The target is a putative bacterial CheA signal transduction histidine kinase.

Target sequence: MGARSDLDSTFDYEIVDEFLEHYSMMVDSMDIMIIDLSKPNMYEQSIDELFRVFHNIKSASSYLKISQMAKLAAFVEDALENIRTNHSSANEETINWLLEISDMFNAWKNDLTLDKELSRIKFSLLKLPDLENN

Starting nanobody, numbered sequentially rather than by an antibody scheme: EVQLVESGGGLVQAGGSLRLSCAASGSISPYSLNRWYRQAPGKQRELVASISLRGRIKYVDSVKGRFTISRDNAENTLYLQMNSLKPEDTAVYYCWDFDFFAFFKEYWGQGTQVTVSS

Here is the predicted structure of the unmutated complex.
């Protein structure tokens, strides 16, 4: 039984369906927000939007008991809060890490859409990039 | 937190109309799934109508063509227009909100009685 079927068997179908649509929209927009972190005039808006995206995903995945997704979203949210609080820009290493994070969330989007087992988290994503360089 | 208060219930003769309102203390967010449920005496609570985040509307078959759900986000209000009422529509009607924006949880109103006399 795939991940979508597991959700539908446990939770209200309409809630799961609306979550997946909202989740898909957020994931489809991630790369643009991440790339915009490199643009001085877009940085503050983009870091705030990314923080909200991962906060929402953390909350939704916690409710739906998607443990891996909730843990990674919380990890990324914490990193974004550090960047937002202590830096006025994101270095190249951070941007590359966030693009790999986006790939992971895209893989989960595809798994849910196709009713597959959720892909495992790539271990390298759980190591923060050097936020202080450059 | 969201608080929901229903109004507009009452006694009406068969064939009549009522309009239920559900006012929210907080914003009814564009990220809300909203529903009306009803519970007749001795029966389980049943879904009557829903309106999704994107405005997709669903009804239980027994009310299709007679009831209309709508939502006014500017006024933080959910509505159920009930036409051609039948005695079997007699129930306590509850509004329901699921917030996808901040809280990811459901909220219930206290209910409003609708009684349809034959």
């Amino acid at each position: 039984m795939g991940a979508r079927s597991d959700l539908d068997s446990t939770f209200d179908y309409e809630i799961v369906d609306e979550f997946l649509e909202h989740y898909s929209m957020m994931v489809d927009s991630m790369d643009i927000m991440i790339i915009d972190l490199s643009k001085p005039n877009m940085y503050e808006q983009s870091i705030d939007e990314l923080f909200r995206v991962f906060h929402n995903i953390k909350s939704a995945s916690s409710y739906l008991k998607i443990s891996q997704m909730a843990k990674l979203a919380a990890f990324v949210e914490d990193a974004l809060e550090n960047i937002r609080t202590n830096h006025s820009s994101a270095n190249e290493e951070t941007i590359n890490w966030l693009l790999e994070i986006s790939d992971m969330f895209n893989a989960w989007k595809n798994d849910l859409t196709l009713d597959k087992e959720l892909s495992r988290i790539k271990f390298s994503l759980l190591k923060l990039p050097d936020l202080e360089n450059n | 937190e969201v608080q929901l208060v229903e109004s507009g219930g009452g006694l009406v003769q068969a064939g009549g109309s009522l309009r239920l309102s559900c006012a929210a203390s907080g914003s009814i967010s564009p990220y809300s799934l909203n529903r009306w449920y009803r519970q007749a005496p001795g029966k389980q609570r049943e879904l009557v109508a829903s309106i999704s985040l994107r405005g997709r509307i669903k009804y239980v078959d027994s009310v299709k063509g007679r009831f209309t759900i709508s939502r006014d986000n500017a006024e933080n209000t959910l509505y159920l227009q009930m036409n051609s009422l039948k005695p079997e529509d007699t129930a306590v009607y509850y509004c329901w909100d699921f917030d996808f924006f901040a809280f990811f949880k459901e909220y219930w109103g206290q209910g409003t009685q609708v009684t349809v006399s034959s």

All structures and binding changes described here are computational predictions, not laboratory measurements.

## Position 57 and the CDR3 loop

What does I57K+F101G+A102N do to the starting nanobody?

The variant outperforms it in silico and becomes the baseline. Phe101 only grazed the target's Asn56, whereas Gly101 forms a backbone hydrogen bond with it. Asn102 adds one to the target's Ser59, where alanine had no steady contact. Position 57 stays off the target. Glycine may let the loop settle closer, though no mutation is isolated.

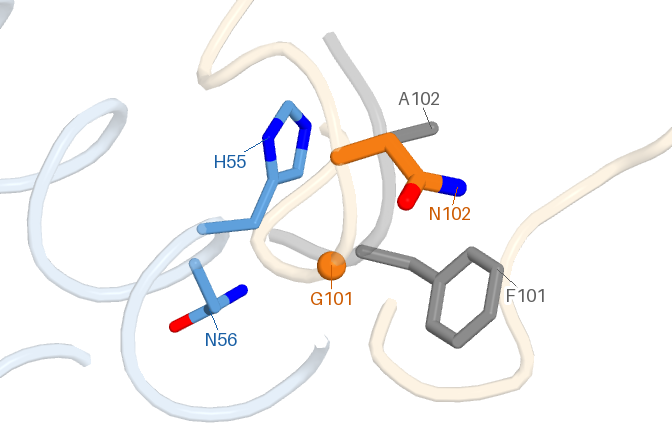
A102N and F101G near the target's His55 and Asn56, with old side chains gray, new ones orange and target residues blue. Only one of the repeated predictions is pictured each time, with dashes for its possible hydrogen bonds; the description keeps to bonds found in a majority of the models.

## Arg54 and Phe104

How does R54S+F104M compare with that baseline?

It underperforms in silico, with no reliable binding pose. Arg54 had only brushed the target's Glu21, while Phe104 rested against the target's Phe19, Ser59, Ala60 and Tyr63. A charge and an aromatic ring go together, so neither can be blamed alone. Both residues stay.

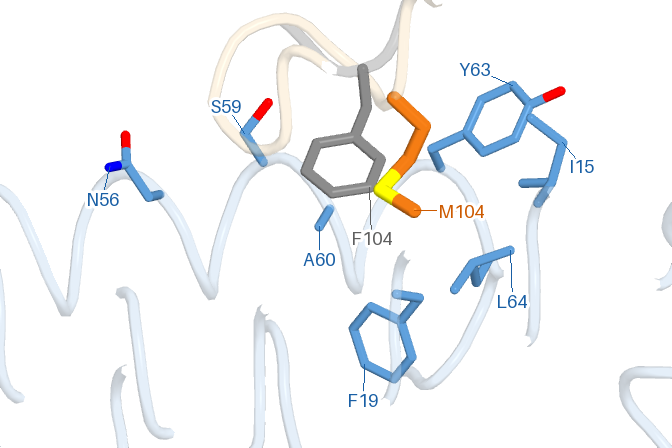
F104M among target residues including Phe19, Ser59, Ala60 and Tyr63.

## Serine at position 33

What happens with L33S?

The predicted effect is strongly negative, and the model cannot place the nanobody with confidence. Leu33, in CDR1, lies against the target's Glu14. Leucine can cover the nonpolar stem of a glutamate, and serine is probably too small and polar to do so. Leucine stays.

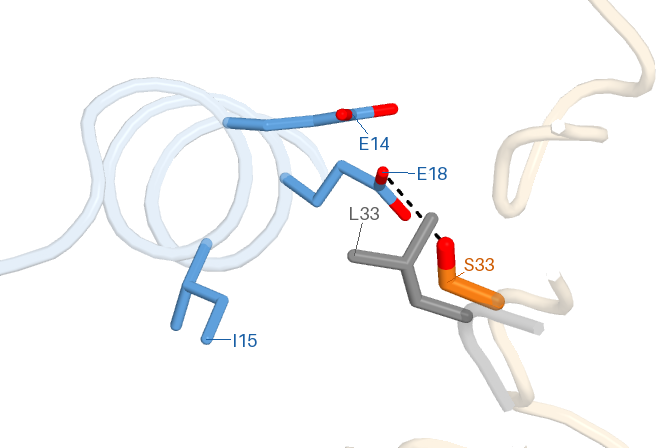
L33S beside the target's Glu14, Ile15 and Glu18.

## Tyr31 and Leu53

Does Y31W+L53T change the picture?

The predicted effect is about neutral. Trp31 leans on the target's His22 as tyrosine did, and Thr53 keeps leucine's contact with the target's Glu18 while adding a hydrogen bond. Meanwhile, Phe100 and Asn102 lose their backbone bonds to the target's Asn56 and Ser59. Gains and losses may cancel, and the baseline stands.

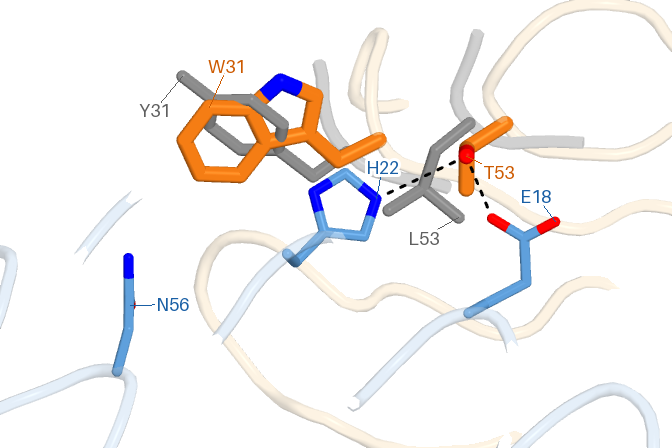
L53T and Y31W with the target's Glu18, His22 and Asn56.

## Positions 50, 53 and 100

How does S50K+L53I+F100G fare?

It underperforms badly in silico and finds no dependable pose. Ser50 had hydrogen-bonded to the target's Glu14, Leu53 had touched its Glu18, and Phe100 had covered its Ile15, Glu18 and Phe19. Glycine leaves that largely nonpolar patch bare, and lysine may be too long to replace serine. Either could matter, and all three mutations are dropped.

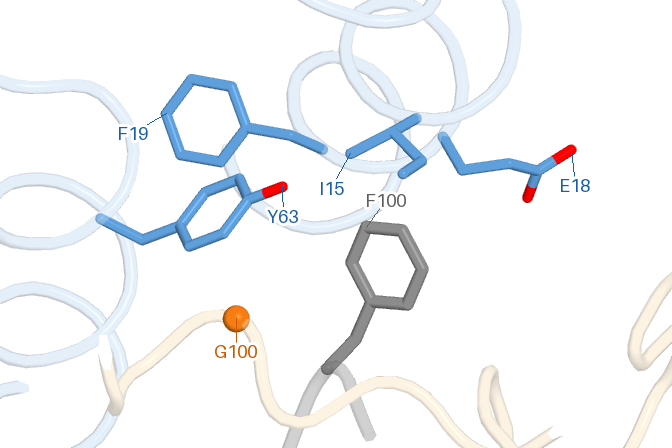
F100G near the target's Ile15, Glu18, Phe19 and Tyr63, with the variant laid onto the earlier design's pose.

## Arg54 and Gly101

What comes of R54N+G101F?

A large negative effect is predicted, with the pose left uncertain. The variant gives up Arg54, lightly touching the target's Glu21, and Gly101, whose backbone bonded to the target's Asn56. The returning ring may hinder the loop, but the starting nanobody docked with Phe101, so that explanation is incomplete. The baseline is kept.

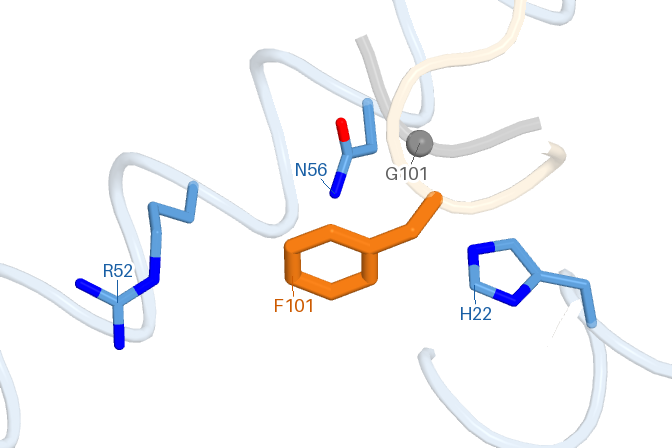
G101F with the target's His22, Arg52 and Asn56.

## Arg35 and Ser52

What is the result of R35I+S52Q?

The variant underperforms by a wide margin in silico, and no convincing complex emerges. Arg35 formed salt bridges with the target's Asp12 and Glu14, which isoleucine cannot replace. The nanobody's Ser52 only skimmed the target's Glu18. The lost charge is the likelier cause, although glutamine's bulk could contribute. Neither mutation is retained.

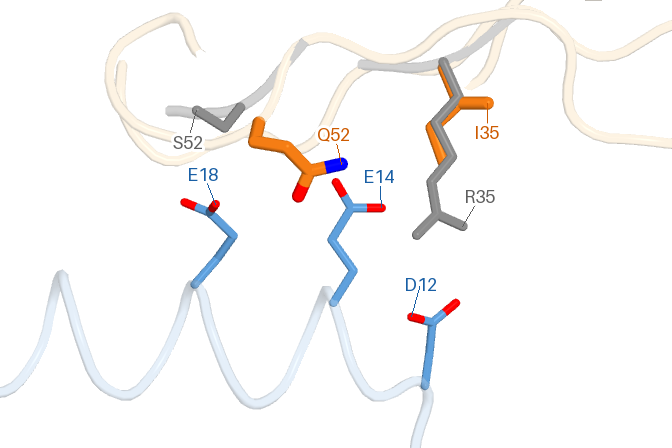
R35I and S52Q near the target's Asp12, Glu14 and Glu18, with the variant laid onto the earlier design's pose.

## Tyrosine at position 33

How does L33Y do?

Its predicted effect is heavily negative, with no trustworthy pose. Tyrosine offers ample nonpolar surface, but its long, rigid ring may not fit where leucine meets the target's Glu14. Together with the serine result, this suggests that size and shape matter here. Leu33 remains.

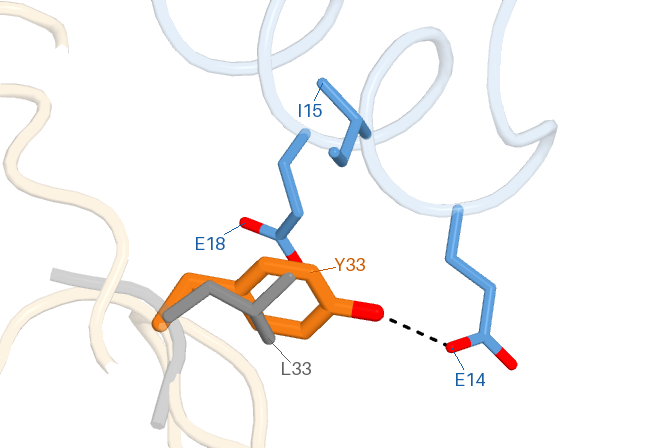
L33Y beside the target's Glu14, Ile15 and Glu18.

## Arginine at position 33

And what about L33R?

It greatly underperforms in silico, again without a settled pose, and is discarded. Arginine could in principle pair with the target's Glu14, but the nanobody's Arg35 already does. All three replacements suggest that this spot prefers leucine's compact, nonpolar shape, even next to an acidic residue.

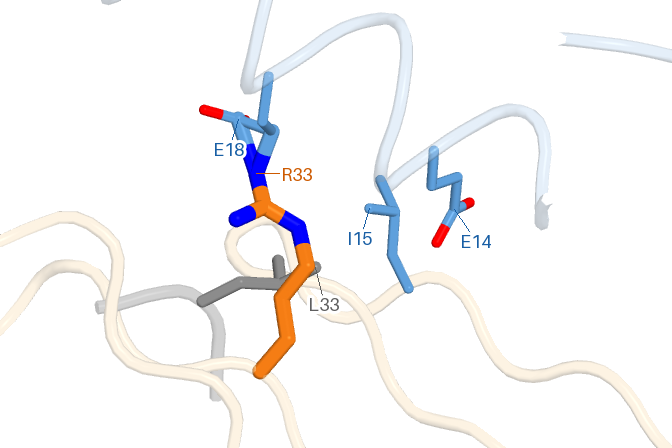
L33R beside the target's Glu14, Ile15 and Glu18.

## Asn34 and Leu53

Where does N34K+L53F lead?

It strongly outperforms the baseline in silico and replaces it. Leu53 touched only the target's Glu18, while Phe53 spreads across Glu18, Glu21 and Met25 and forms a backbone hydrogen bond with Glu18. A broad ring suits the methionine and the glutamate stems along this helix. The nanobody's Tyr31, Leu33 and Phe100 also reach the target's Met25, Glu18 and His22, respectively, although positions 100 to 102 lose their backbone bonds to its Asn56 and Ser59.

Position 34 makes no steady contact before or after. Phe53 is therefore the more visible explanation, but an indirect role for Lys34 cannot be excluded.

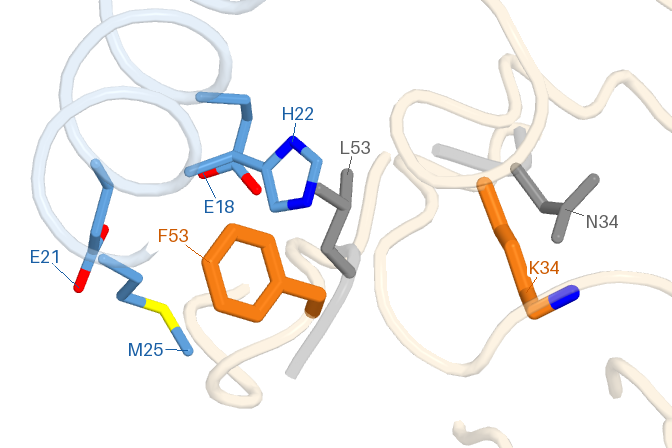
L53F and N34K, shown with the target's Glu18, Glu21, His22 and Met25.

## Arg35 and Phe53

What follows from R35T+F53Q?

The predicted effect is sharply negative, and the pose becomes unreliable. Threonine cannot reproduce Arg35's salt bridges to the target's Asp12 and Glu14, and glutamine lacks the ring that covered its Glu18, Glu21 and Met25. Either loss might be enough, and both mutations are set aside.

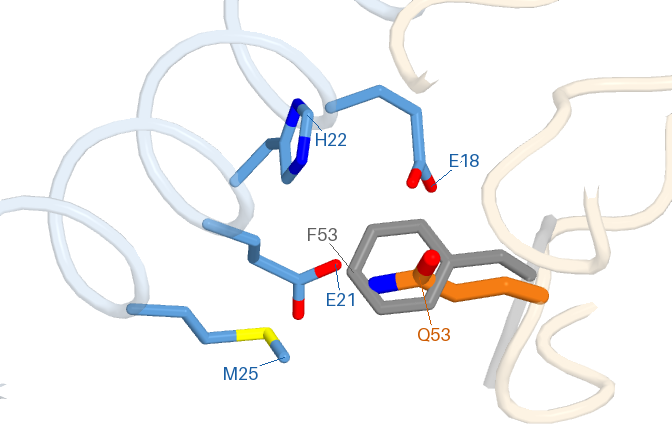
F53Q facing the target's Glu18, Glu21, His22 and Met25.

## Aromatic residues in CDR3

How does F98W+F100Y+N102Y perform?

It underperforms severely in silico and is not kept. Trp98 retains phenylalanine's contacts with the target's Ile15 and Tyr63. Tyr100 hydrogen-bonds to the target's Glu18 and, through the backbone, Asn56, but leaves its Ile15 and Phe19. Tyr102 loses asparagine's hydrogen bond to the target's Arg52.

Gly101 and Phe104 each gain a contact, yet over in CDR2 Phe53 no longer rests on the target's Glu18, Glu21 and Met25. The new polar bonds apparently do not repay the lost packing.

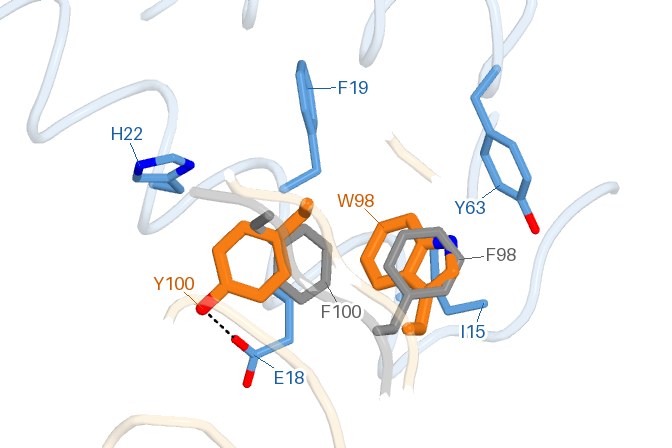
F100Y and F98W with the target's Ile15, Glu18, Phe19, His22 and Tyr63.

## Tyrosine at position 35

What does R35Y do on its own?

The predicted effect is large and negative, leaving no credible pose. Tyrosine can donate a hydrogen bond but has no positive charge for the target's Asp12 and Glu14. This single mutation supports the inference that lost salt bridges also hurt the isoleucine and threonine variants. Arg35 stays.

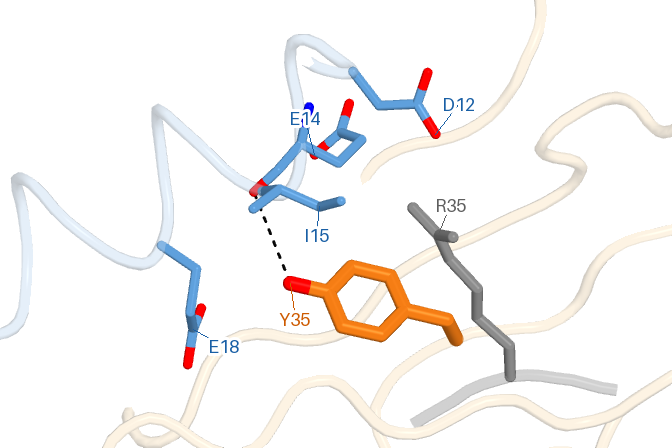
R35Y near the target's Asp12, Glu14, Ile15 and Glu18.

## Phe98 and Phe103

What is the outcome of F98L+F103G?

The variant outperforms in silico and becomes the baseline. Leu98 holds on to the target's Ile15 but lets go of its Tyr63. Gly103 gives up the ring's contacts with the target's Arg52, His55 and Asn56, keeps the backbone bond to Asn56 and adds one to Ser59.

Nearby, Gly101 trades a backbone bond to the target's Arg52 for one to Asn56. Phe104 gains the target's Ile15 and Ser59, while Phe100 loses its Ile15 and Phe19. A slimmer loop may bring its backbone closer to this polar surface, though the two mutations cannot be separated.

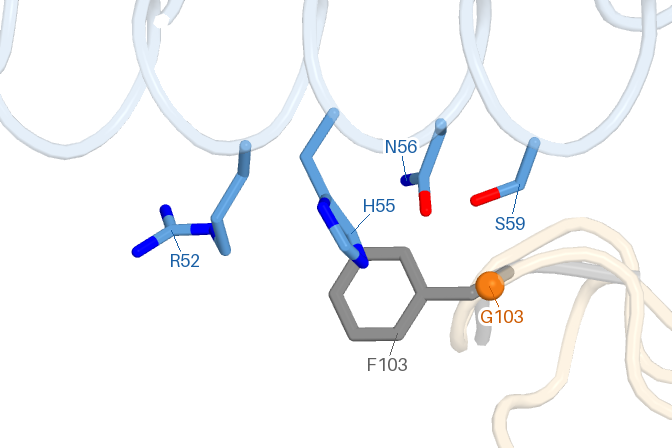
F103G with the target's Arg52, His55, Asn56 and Ser59.

## Methionine at position 104

What does F104M do by itself?

The predicted effect is positive, and it joins the baseline. Met104 keeps phenylalanine's contacts with the target's Ser59, Ala60 and Tyr63 but releases Ile15. Phe100 regains the target's Ile15 and Phe19, while Trp96 loses Ile15 and Gly103 loses its bond to Ser59.

Flexible methionine may leave Phe100 more room. The same mutation underperformed in silico alongside R54S on an earlier baseline, so its value may depend on the residues that accompany it.

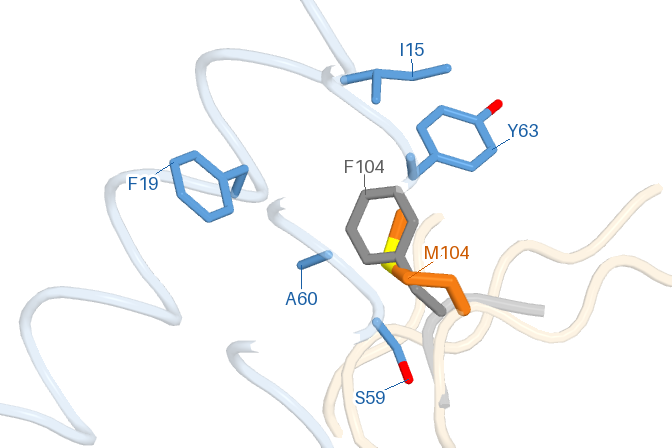
F104M among the target's Ile15, Phe19, Ser59, Ala60 and Tyr63.

## Positions 32, 56 and 100

How does S32L+R56Y+F100R turn out?

It underperforms drastically in silico, with no clear pose, and is dropped. Ser32 had only slight contact with the target's Glu18, but Arg56 formed a salt bridge with its Glu21, and Phe100 covered its Ile15, Glu18, Phe19 and His22. Putting a charge on that partly hydrophobic patch is plausibly costly, as is losing the salt bridge.

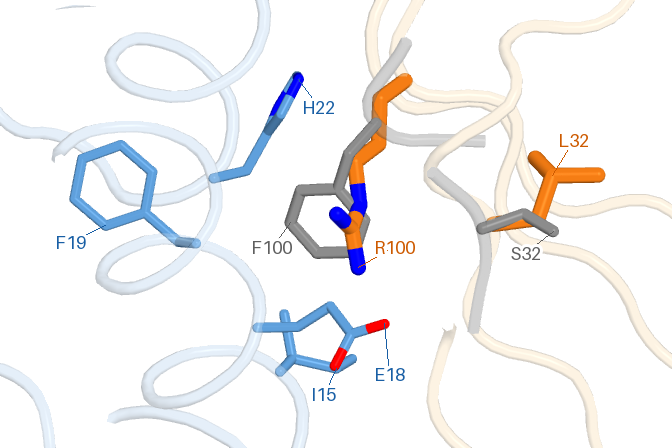
F100R and S32L near the target's Ile15, Glu18, Phe19 and His22, with the variant laid onto the earlier design's pose.

## Leucine at position 101

What happens under G101L?

A strongly negative effect is predicted, so glycine stays. Leu101 presses against the target's Asn56 in place of glycine's backbone hydrogen bond, and Phe53 loses its packing with the target's Glu18, Glu21 and Met25. A side chain here may shift the whole nanobody, which would also fit the variants carrying Phe101.

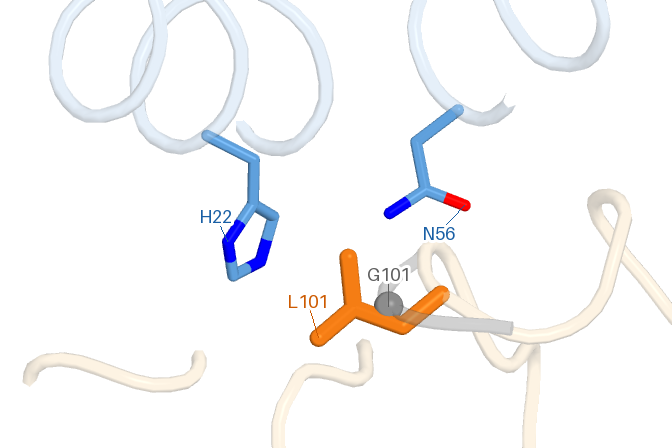
G101L with the target's His22 and Asn56.

## Pro30 and Arg54

What difference does P30D+R54S make?

It performs about level with the baseline in silico and is not adopted. Position 30 has no steady target contact with either residue. Ser54 replaces arginine's salt bridge and packing at the target's Glu21 with a hydrogen bond. The charge at 54 seems dispensable in this setting, perhaps because Arg56 also pairs with that glutamate.

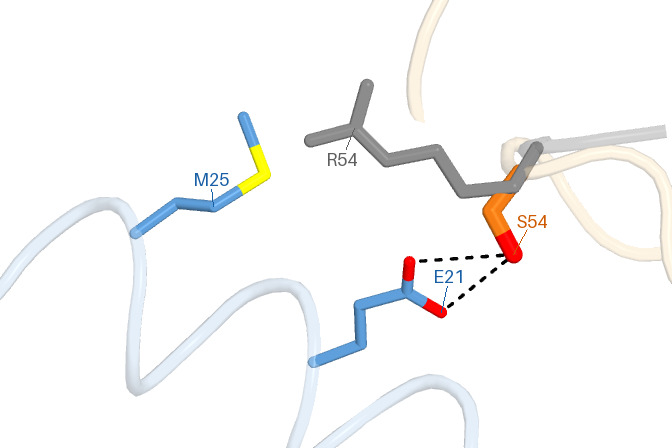
R54S beside the target's Glu21 and Met25.

## The resulting nanobody

The best design carries N34K+L53F+I57K+F98L+F101G+A102N+F103G+F104M. It far outperforms the starting nanobody in silico, and its interface is predicted with confidence.

Final sequence: EVQLVESGGGLVQAGGSLRLSCAASGSISPYSLKRWYRQAPGKQRELVASISFRGRKKYVDSVKGRFTISRDNAENTLYLQMNSLKPEDTAVYYCWDLDFGNGMKEYWGQGTQVTVSS

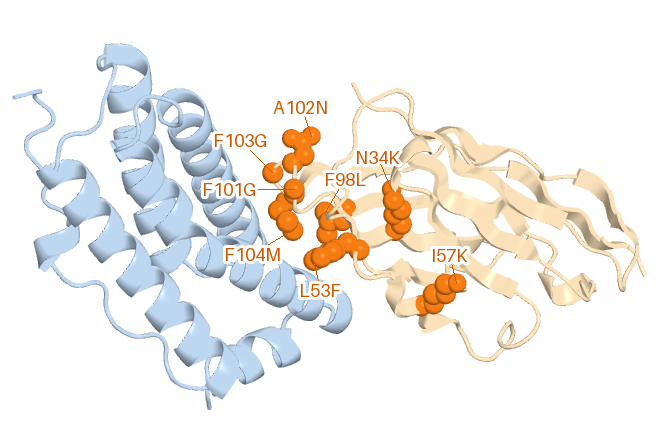
The whole final complex, with the target pale blue, the nanobody pale orange and side chains that differ from the start as orange spheres.

## What this target wants

The predictions favor a positive charge at the target's Asp12 and Glu14, supplied by Arg35. Beside it, Ser50 hydrogen-bonds to Glu14, and compact, nonpolar Leu33 covers Glu14 and Glu18. Further along that helix, they favor aromatic rings: Phe53 over the target's Glu18, Glu21, His22 and Met25, Tyr31 against His22 and Met25, and Phe100 over Ile15, Glu18, Phe19 and His22. Arg54 and Arg56 pair with the target's Glu21, though position 54 can accept serine.

Elsewhere in CDR3, the model prefers glycines at 101 and 103, whose backbones bond to the target's Asn56. These are flanked by moderately sized hydrophobic residues, with Leu98 meeting the target's Ile15 and Tyr63 in the final model and Met104 meeting its Ser59, Ala60 and Tyr63.

The predictions argue against removing the charge at 35, putting small, aromatic or charged residues at 33, or adding bulk at 101. Every variant replacing Phe100 also fares poorly, although always with other mutations present. An extra hydrogen bond appears to be a poor trade if it costs the packing of Phe53 and Phe100.